# Shaping an antibody interface against a Streptomyces SRPBCC protein

The target was an SRPBCC domain-containing protein from Streptomyces microflavus, possibly a single domain of it: MPTGLTRDAGWEIGASRTIHRSPQAVWEFITGPEGAALWLSAEGPLPKEKGAPYRTADGTRGEIRSYHPGDRVRLTHGTSTVQVTVTPGSSEGRAVLRFHQERLASAEEREERRTYWKGVLDRVEAELA

The starting binder was an antibody Fv: VH: DVKLVESGGGLVKPGGSLKLSCAASGFKYKNPGMSWVRQTPEKRLEWVAIILGDGDETYYSDSVKGRFTISRDNAKNTLYLQMSSLKSEDTAMYYCTRSPSYGFAALFLAYWGQGTSVTVSS VL: DIQMTQSPASLSASVGETVTITCRASGNILIFLAWYQQKQGKSPQLLVYNKNWLADGVPSRFSGSGSGTQYSLKINSLQPEDFGSYYCQHRYNGRATFGGGTKLEIK

A model of the two together, with the target as the first chain:
């Protein structure tokens, strides 16, 4: 039996990066139209209310599960759930941006998602440099 | 190792029907989305239809809506395009395409077959 | 639906030159633009997605740019294998539209 058998009910992955911008600036980008298009393929800015629907550019739909302005948002994406958090970094003008996805179907999907979220973090960092 | 192979094309008279097939192999993940794209004799690319996820959502270009039906058989890893009421402007090379498995990849056509030719002519 | 106007329709250039191909959209398409290359007798292949992300295996001499309604594909230092046709494509709300294509020929 592999370690973490009780976790096999849902695979999950997280990735984070320190961004050299204020938490407010990172949050505004991530929830704005350009940012949401980048990490989620959303057709516009993220809705700000629990239960609000969103759509990706390919027509796929999702729903905001919780929204805490300037802090975190949780949403559905297909059969998975994504959480994005922004917290202050170790010094002024820095923030930690984290993407976490859960309810993935397999270890293979988890590893592909690891690559995906790291790529998103690279792109966000470049956009905010 | 990833492969898409189309079949079922041919010559058909206006008003006729054809069913195209696309066999997919070598993919490790659940089908994120598959599409039919056609290339006209004038070399224009036209999106035809897409089927998302486990087959519950479909979208069609306006030029084929009501005449074409996209479907798939997940057990056989096969995509279909049922074409009816064919017109001369449906003459094209028809490509099966697939997005990568996750994320933004669902929007873009990363994998293409070699195509199957459809000619609609008297 | 969004219309895509691609220019030029054809272009002649020599190996080593730099060329730029442009797509104009009839409305704001954010980052949802891709570029495809099609060599003679072959299927199209994805080059660039999300306006400026290179697909796997694509050389860095290719670059995409743009925002809003105007987008470009730039090819630096053309190589013999770069000649062929190029198409832009947007995807929005479950729909897609291709540009009319650009044929890039060796001078």
């Amino acid at each position: 039996m592999p370690t973490g058998l009780t976790r096999d009910a849902g695979w999950e992955i997280g990735a984070s990066r320190t961004i050299h911008r204020s938490p407010q600036a990172v949050w505004e980008f991530i929830t704005g139209p350009e940012g949401a298009a980048l990490w989620l393929s959303a057709e516009g800015p993220l809705p700000k209310e629990k239960g609000a629907p969103y759509r990706t550019a390919d027509g796929t739909r999702g729903e905001i599960r919780s929204y805490h302005p300037g802090d975190r948002v949780r949403l559905t994406h297909g059969t998975s759930t994504v959480q994005v958090t922004v917290t202050p970094g170790s010094s002024e003008g820095r923030a930690v941006l984290r993407f976490h996805q859960e309810r993935l179907a397999s270890a293979e999907e988890r590893e592909e998602r690891r690559t995906y979220w790291k790529g998103v973090l690279d792109r966000v960092e470049a956009e905010l440099a | 190792d990833v492969k898409l192979v189309e079949s079922g094309g041919g010559l058909v008279k206006p008003g006729g029907s054809l069913k195209l097939s696309c066999a997919a192999s070598g993919f490790k993940y659940k089908n994120p989305g598959m599409s039919w794209v056609r290339q006209t004799p004038e070399k224009r690319l036209e999106w035809v239809a897409i089927i998302l996820g486990d087959g519950d959502e479909t979208y069609y270009s306006d030029s084929v809506k009501g005449r074409f039906t996209i479907s798939r058989d997940n057990a056989k890893n096969t995509l279909y395009l049922q074409m009816s009421s064919l017109k001369s402007e449906d003459t094209a090379m028809y490509y099966c395409t697939r997005s990568p498995s996750y994320g933004f990849a669902a929007l873009f056509l990363a994998y293409w077959g070699q195509g199957t030719s459809v000619t609609v002519s008297s | 639906d969004i219309q895509m106007t691609q220019s030029p329709a054809s272009l002649s250039a020599s190996v080593g030159e730099t060329v730029t191909i442009t797509c104009r959209a009839s409305g704001n398409i954010l980052i949802f633009l891709a570029w495809y290359q099609q060599k003679q007798g072959k299927s199209p292949q994805l080059l660039v997605y999300n306006k400026n992300w290179l697909a796997d295996g694509v050389p860095s001499r290719f670059s995409g740019s743009g925002s809003g309604t105007q987008y470009s594909l730039k090819i630096n230092s053309l190589q013999p294998e770069d000649f062929g046709s190029y198409y832009c494509q947007h995807r929005y709300n479950g729909r897609a539209t291709f540009g009319g294509g650009t044929k890039l020929e060796i001078k």

Residues are numbered sequentially along each chain, with no antibody numbering scheme. At the outset, the heavy chain lay against a target helix carrying Glu108, Glu109, Glu112, Arg113 and Tyr116. The light chain covered the target's Ala37 to Glu43, and both chains met its stretch from Arg55 to Gly59.

Every structure and every effect on binding described here came from computation, with no experiment behind it. Each round was compared with the template, the best design up to that point.

## The light-chain loops and their neighbors

Round 1 combined light-chain p.Leu30Asn/p.Tyr92Asn and was predicted to leave binding about the same, so the template stayed. In CDR-L1, Leu30 had only grazed the target, whereas the Asn30 amide hydrogen-bonded to the backbone of target Pro33. In CDR-L3, the smaller Asn92 gave up the tyrosine's packing against target Glu43. Gain and loss may have cancelled.

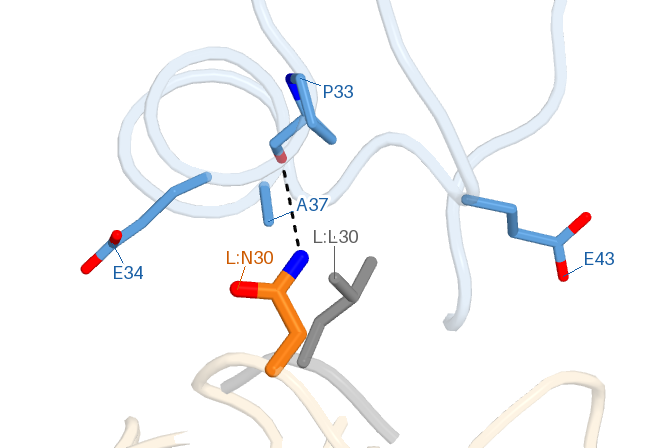
Light-chain p.Leu30Asn near target Pro33, Ala37 and Glu43, with the old side chain gray, the new one orange and the target blue. Throughout, dashed lines are the polar contacts of just the one model drawn; the text follows the consensus of the predictions, so the two can differ.

In round 2, light-chain p.Leu30Pro/p.Asn93Gly was predicted to impair binding severely, and no reliable pose emerged. Asn93 had hydrogen-bonded to target Arg55 and, through its backbone, to Glu43 and Ala57. Glycine removes the side chain and loosens a loop, while proline restricts one, so either could have unsettled this region.

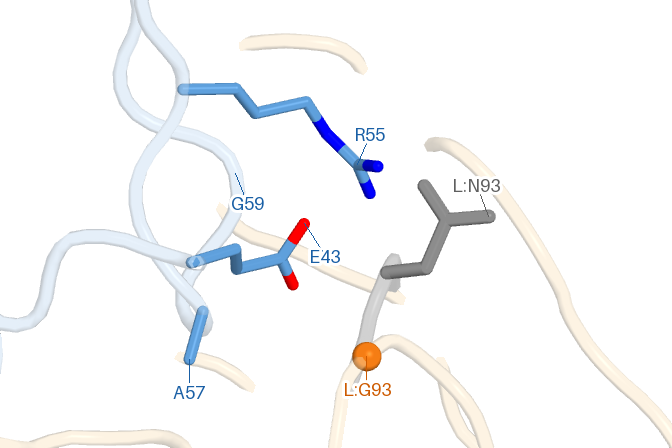
Light-chain p.Asn93Gly with target Glu43, Arg55 and Ala57.

Round 3, heavy-chain p.Ala106Pro with light-chain p.Leu30Arg, was predicted to impair binding. Both original residues had touched the target only lightly, Ala106 at Asp58. The new complex was too uncertain to show whether a stiffer CDR-H3 or a long, charged side chain in CDR-L1 was responsible.

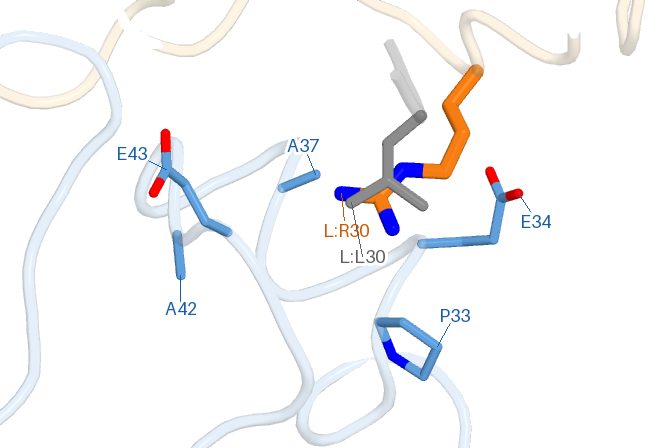
Light-chain p.Leu30Arg with target Pro33, Glu34, Ala37 and Glu43.

## The heavy-chain loops and the aromatic contacts

Heavy-chain p.Tyr29Phe/p.Leu52Val made little predicted difference to binding in round 4. Tyr29, in CDR-H1, had rested on target Glu108 and Glu112, while Phe29 found no lasting contact. Val52 skimmed target Asp58 and Thr60 as leucine had, and heavy-chain Leu107 picked up target Ser41. The tyrosine's packing seemed dispensable here.

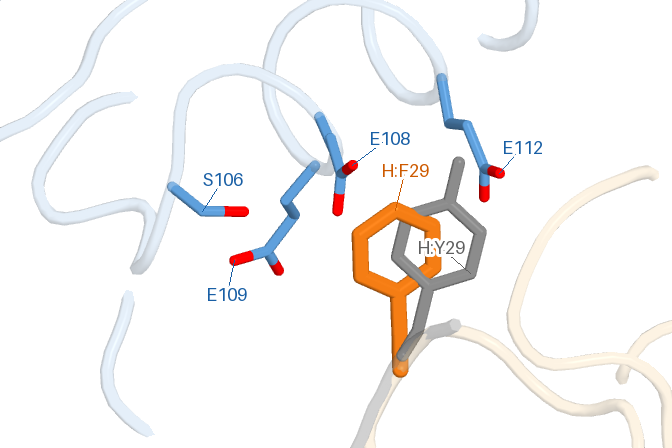
Heavy-chain p.Tyr29Phe with target Glu108, Glu109 and Glu112.

Round 5 tried heavy-chain p.Leu52Asp/p.Leu107Phe, which was predicted to impair binding and gave no dependable pose. Both leucines had been near target Asp58, with Leu107 packed against it and Ala57. A carboxylate at 52 might have repelled Asp58, or a ring at 107 might have been too bulky.

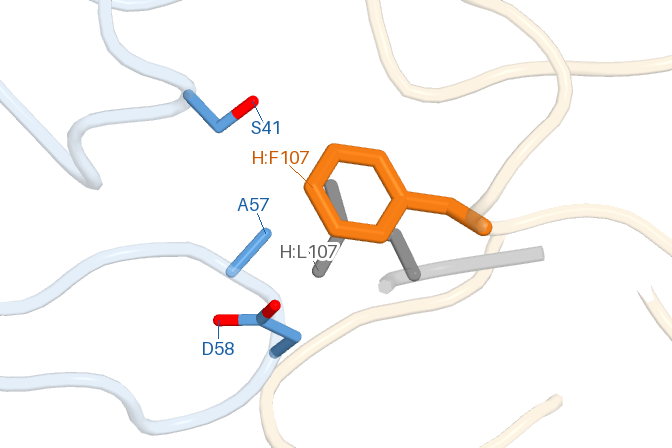
Heavy-chain p.Leu107Phe with target Ser41, Ala57 and Asp58.

Heavy-chain p.Tyr102Asn and light-chain p.Phe32Tyr, paired in round 6, were also predicted to impair binding. Asn102 kept the backbone hydrogen bond to target Arg113 but packed on Tyr116 in place of Glu109 and Glu112. Phe32 had nestled among target Ala37, Ser41, Ala42, Glu43 and Ala57. Tyr32 bonded to the Ala42 backbone but packed only on Ala37, and heavy-chain Leu107 lost target Asp58. One added hydrogen bond apparently could not repay the lost packing.

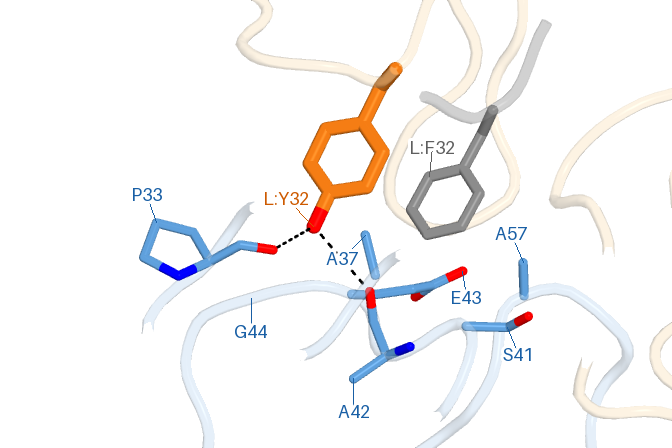
Light-chain p.Phe32Tyr with target Ala37, Ser41, Ala42, Glu43 and Ala57.

Predicted binding held roughly steady in round 7 with heavy-chain p.Tyr29Phe/p.Tyr102Glu. Phe29 again disengaged, and Glu102 replaced the tyrosine's contacts with a negative charge beside target Glu109 and Glu112. The contacts do not explain why this was tolerated, but the result pointed to Tyr32 as the likelier problem in round 6.

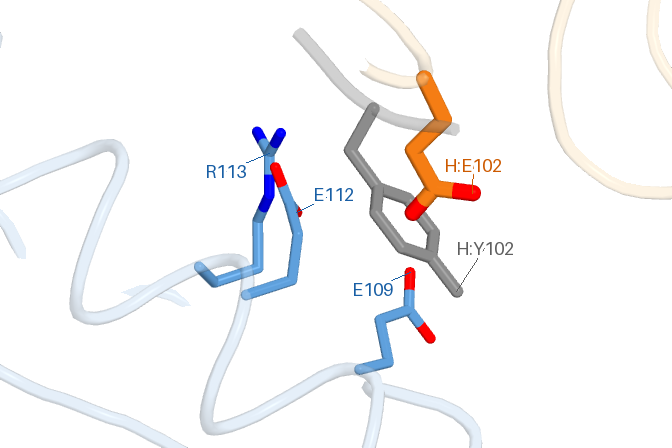
Heavy-chain p.Tyr102Glu with target Glu109, Glu112 and Arg113.

## The edges of the site

Round 8 joined heavy-chain p.Tyr29Phe to light-chain p.Leu30Arg and was predicted to impair binding sharply. The complex could not be modelled with confidence. Phe29 had twice been tolerated, whereas both designs with Arg30 fared badly, which cast suspicion on arginine near target Pro33 and Ala37.

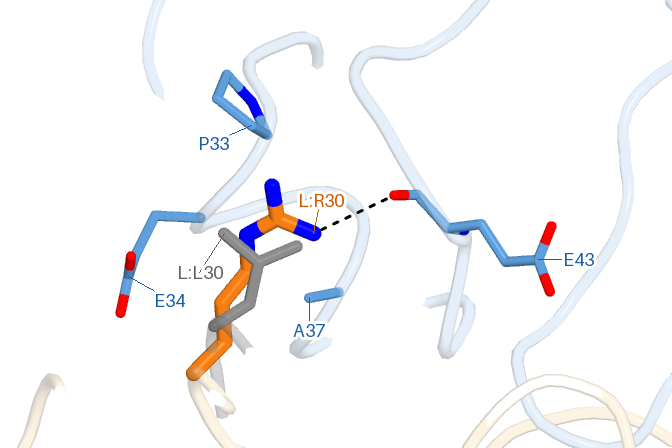
Light-chain p.Leu30Arg with target Pro33, Glu34, Ala37 and Glu43.

With heavy-chain p.Gly103Ser and light-chain p.Gly94Asn, round 9 left predicted binding essentially unchanged. Ser103 stayed in loose contact with target Arg113 and Tyr116 and also brushed Asp58. Asn94 lost the glycine's backbone hydrogen bond to target Ala57, suggesting that this bond alone was not decisive.

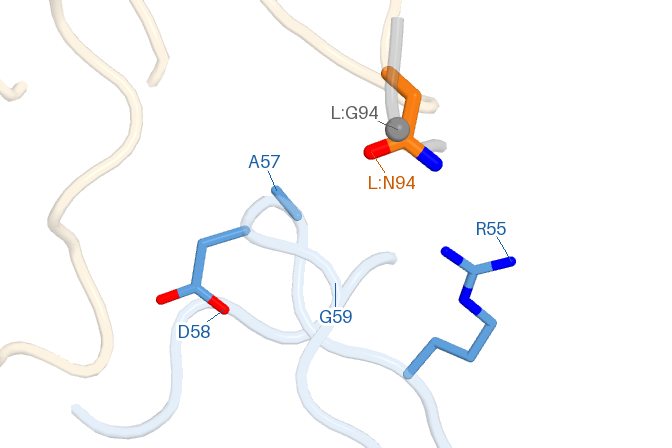
Light-chain p.Gly94Asn with target Arg55, Ala57, Asp58 and Gly59.

Round 10, heavy-chain p.Tyr29Lys with light-chain p.Leu30Asn, was likewise predicted to be neutral. Lys29 formed no stable salt bridge despite the nearby target glutamates, and Asn30 again bonded to the backbone of target Pro33. Elsewhere, heavy-chain Glu57 paired with target Arg61, while light-chain Phe32 lost target Ala42.

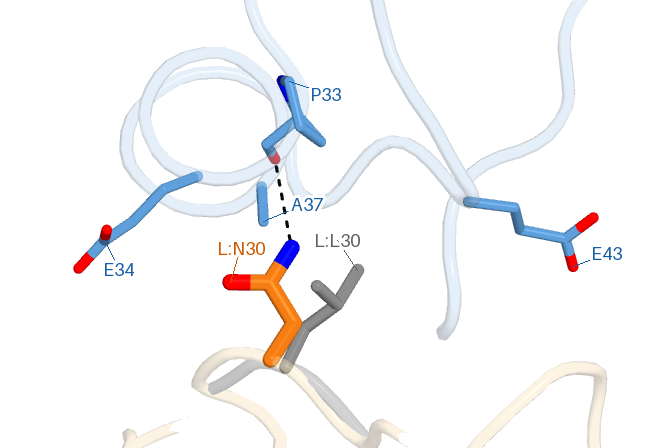
Light-chain p.Leu30Asn with target Pro33, Glu34, Ala37 and Glu43.

## CDR-H3 and the surrounding surface

In round 11, heavy-chain p.Tyr102Arg with light-chain p.Phe32Trp was predicted to impair binding, leaving no trustworthy pose. Arginine might seem suited to the target's Glu109 and Glu112, although Arg113 lies close too. Tryptophan may have crowded the space Phe32 filled. Both enlargements of Phe32 had now come with predicted losses, though neither was tested alone.

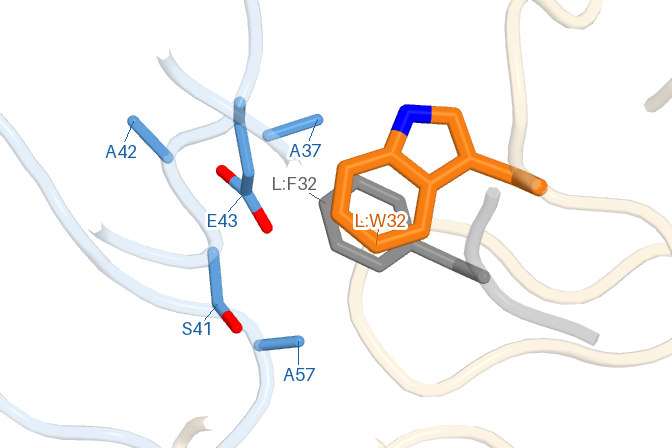
Light-chain p.Phe32Trp with target Ala37, Ser41, Ala42, Glu43 and Ala57.

Round 12 introduced heavy-chain p.Phe104Tyr and light-chain p.Tyr92Phe, with little predicted effect on binding. Phe104 had packed against the target's hydrophobic Leu40, Tyr116 and Val120, but Tyr104 merely grazed Tyr116. Phe92 still lay on target Glu43, so that contact needed no hydroxyl, and heavy-chain Tyr29 gained target Glu109. The starting design remained the template.

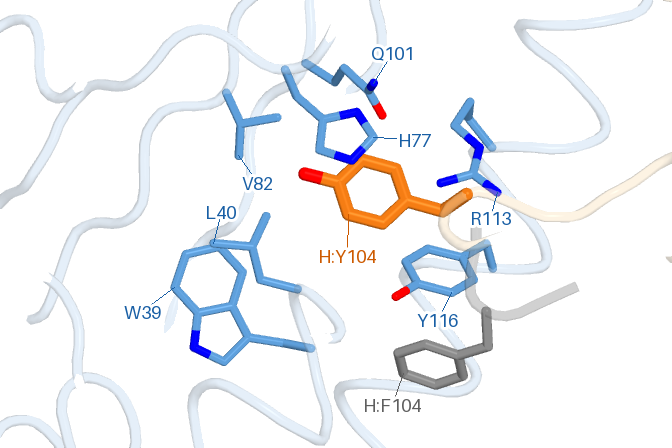
Heavy-chain p.Phe104Tyr with target Leu40, His77 and Tyr116, the old binder laid onto the new pose.

Heavy-chain p.Asn31Phe/p.Phe104Pro, in round 13, was predicted to improve binding and became the template. Asn31 had made no consistent contact, whereas Phe31 packed against target Glu109. Pro104 gave up the phenylalanine's packing and only brushed target Tyr116, while heavy-chain Leu107 gained target Ser41. The new ring at 31, a more rigid CDR-H3, or both could have helped.

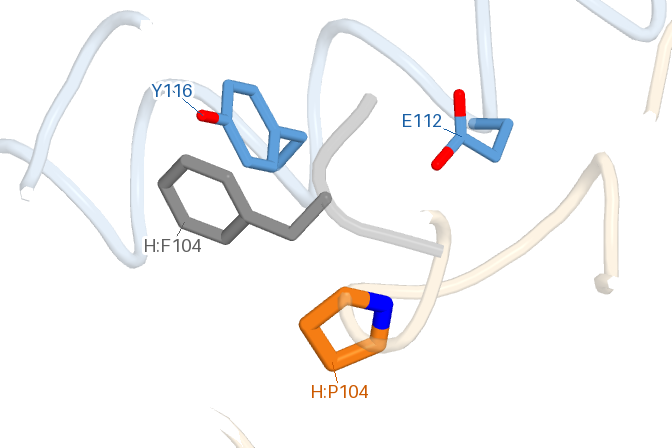
Heavy-chain p.Phe104Pro with target Glu112 and Tyr116, the old binder laid onto the new pose.

## CDR-H1, CDR-L3 and the Arg55 to Gly59 stretch

Round 14 added heavy-chain p.Gly33Ser and light-chain p.Asn93Ser, a pair predicted to improve binding and carried forward. Ser93 kept the backbone bonds to target Glu43 and Ala57 but switched its side-chain bond from Arg55 to Glu43, a good partner for a short hydroxyl. Position 33 stayed off the target, so any contribution from it was probably indirect. Heavy-chain Tyr29 and Asp54 also gained packing on target Glu109 and Gly78, respectively.

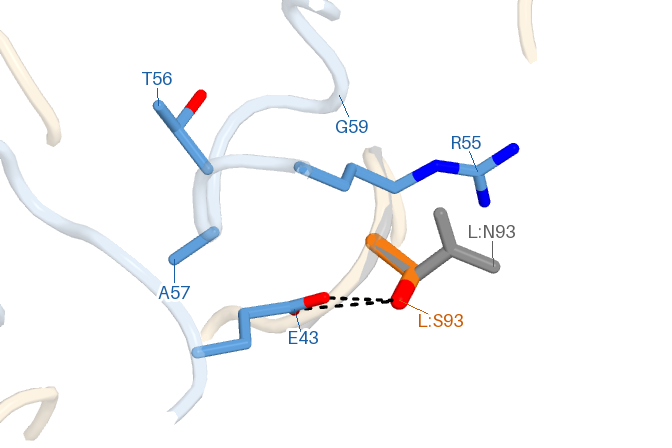
Light-chain p.Asn93Ser with target Glu43, Arg55 and Ala57.

Heavy-chain p.Tyr29Ser/p.Ser101Ala was predicted to impair binding in round 15 and was dropped. Ser29 traded packing on target Glu108 and Glu109 for a hydrogen bond to Glu112, which position 101 barely reached before or after. Heavy-chain Leu52 gained target Gly59, while Asp54 lost target Gly78. Since earlier Tyr29 replacements were tolerated, the cause may have been serine specifically, the changed template or Ala101.

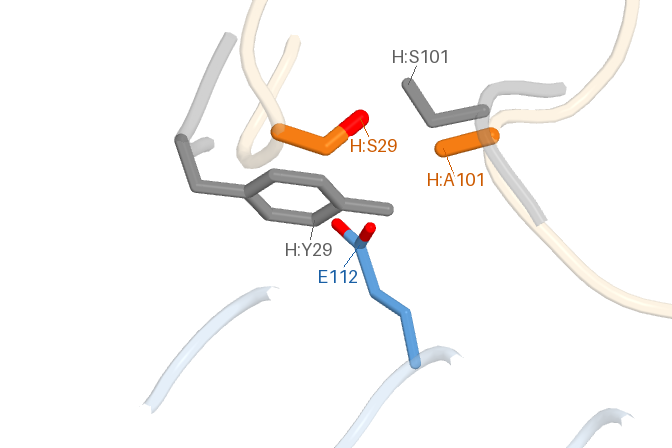
Heavy-chain p.Tyr29Ser/p.Ser101Ala with target Glu112, the old binder laid onto the new pose.

Round 16 paired heavy-chain p.Tyr59His with light-chain p.Gly94Thr and was predicted to impair binding greatly, so the template stood. Tyr59 had packed on target Gly59 and bonded to its backbone, and Gly94 had bonded to target Ala57. Neither replacement held a contact, the pose shifted, and contacts with target Asp58, Gly78 and Glu109 were lost elsewhere. Histidine may have been too short, or branched threonine may have distorted a turn that had accepted asparagine.

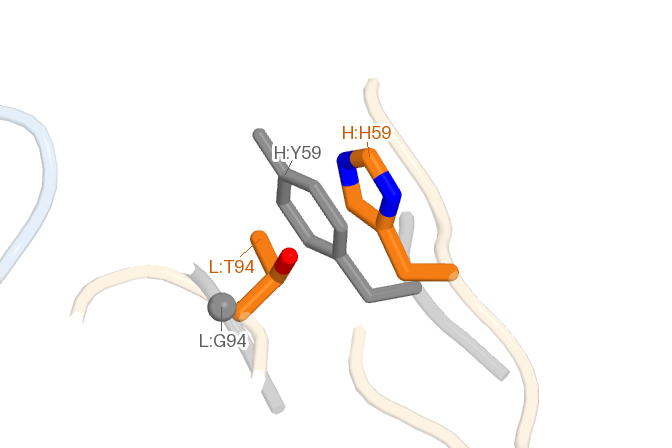
Heavy-chain p.Tyr59His and light-chain p.Gly94Thr, the old binder laid onto the new pose, with no target residue near enough to draw.

In round 17, heavy-chain p.Leu107Pro with light-chain p.Arg91Leu was predicted to improve binding and was kept. Pro107 preserved the packing on target Ala57 and Asp58. Leu91 gave up arginine's bond to the Asp58 backbone but packed on both residues. The backbone of heavy-chain Gly103 gained bonds to target Gln101 and Arg113, and heavy-chain Tyr59 moved its bond from target Gly59 to Arg55. Although heavy-chain Tyr29 and Asp54 lost their round 14 gains, snug nonpolar packing and a reseated CDR-H3 plausibly outweighed that.

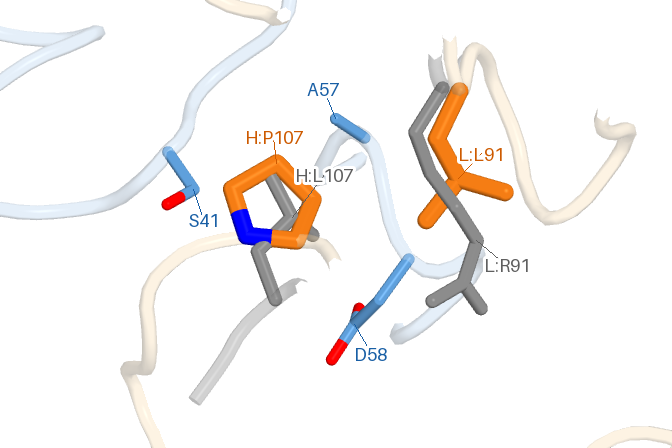
Heavy-chain p.Leu107Pro and light-chain p.Arg91Leu with target Ser41, Ala57 and Asp58.

## What this target wants

The best design carried heavy-chain p.Asn31Phe/p.Gly33Ser/p.Phe104Pro/p.Leu107Pro and light-chain p.Arg91Leu/p.Asn93Ser. It had a confidently modelled interface and was predicted to bind far better than the start.

Its sequence was: VH: DVKLVESGGGLVKPGGSLKLSCAASGFKYKFPSMSWVRQTPEKRLEWVAIILGDGDETYYSDSVKGRFTISRDNAKNTLYLQMSSLKSEDTAMYYCTRSPSYGPAAPFLAYWGQGTSVTVSS VL: DIQMTQSPASLSASVGETVTITCRASGNILIFLAWYQQKQGKSPQLLVYNKNWLADGVPSRFSGSGSGTQYSLKINSLQPEDFGSYYCQHLYSGRATFGGGTKLEIK

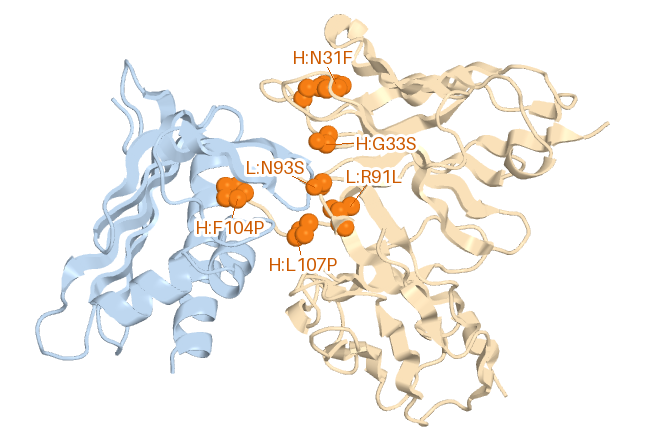
The final complex, with the target pale blue, the binder pale orange and side chains that differ from the start as orange spheres.

The predictions favored nonpolar side chains over target Ala57 and Asp58, supplied by heavy-chain Pro107 and light-chain Leu91. They also favored a compact, proline-containing CDR-H3. In the final model, heavy-chain Pro104 packed on target Leu40, His77 and Trp117, while the loop's backbone bonded to target Ser41, Gln101 and Arg113. Heavy-chain Phe31 was no longer among the main contacts.

Around that core, the preferred residues were phenylalanine at light-chain 32 against target Ala37 to Ala42, serine at light-chain 93 for target Glu43, and tyrosine at heavy-chain 59 for target Arg55. Heavy-chain Lys30 and Glu57 added salt bridges to target Glu109 and Arg61.

The predictions argued against arginine or proline at light-chain 30, larger rings at light-chain 32, glycine at light-chain 93, an acid at heavy-chain 52 combined with a ring at 107, and histidine at heavy-chain 59 combined with threonine at light-chain 94. Every mutation was tested with a partner, so these preferences are firmest for the combinations actually tried.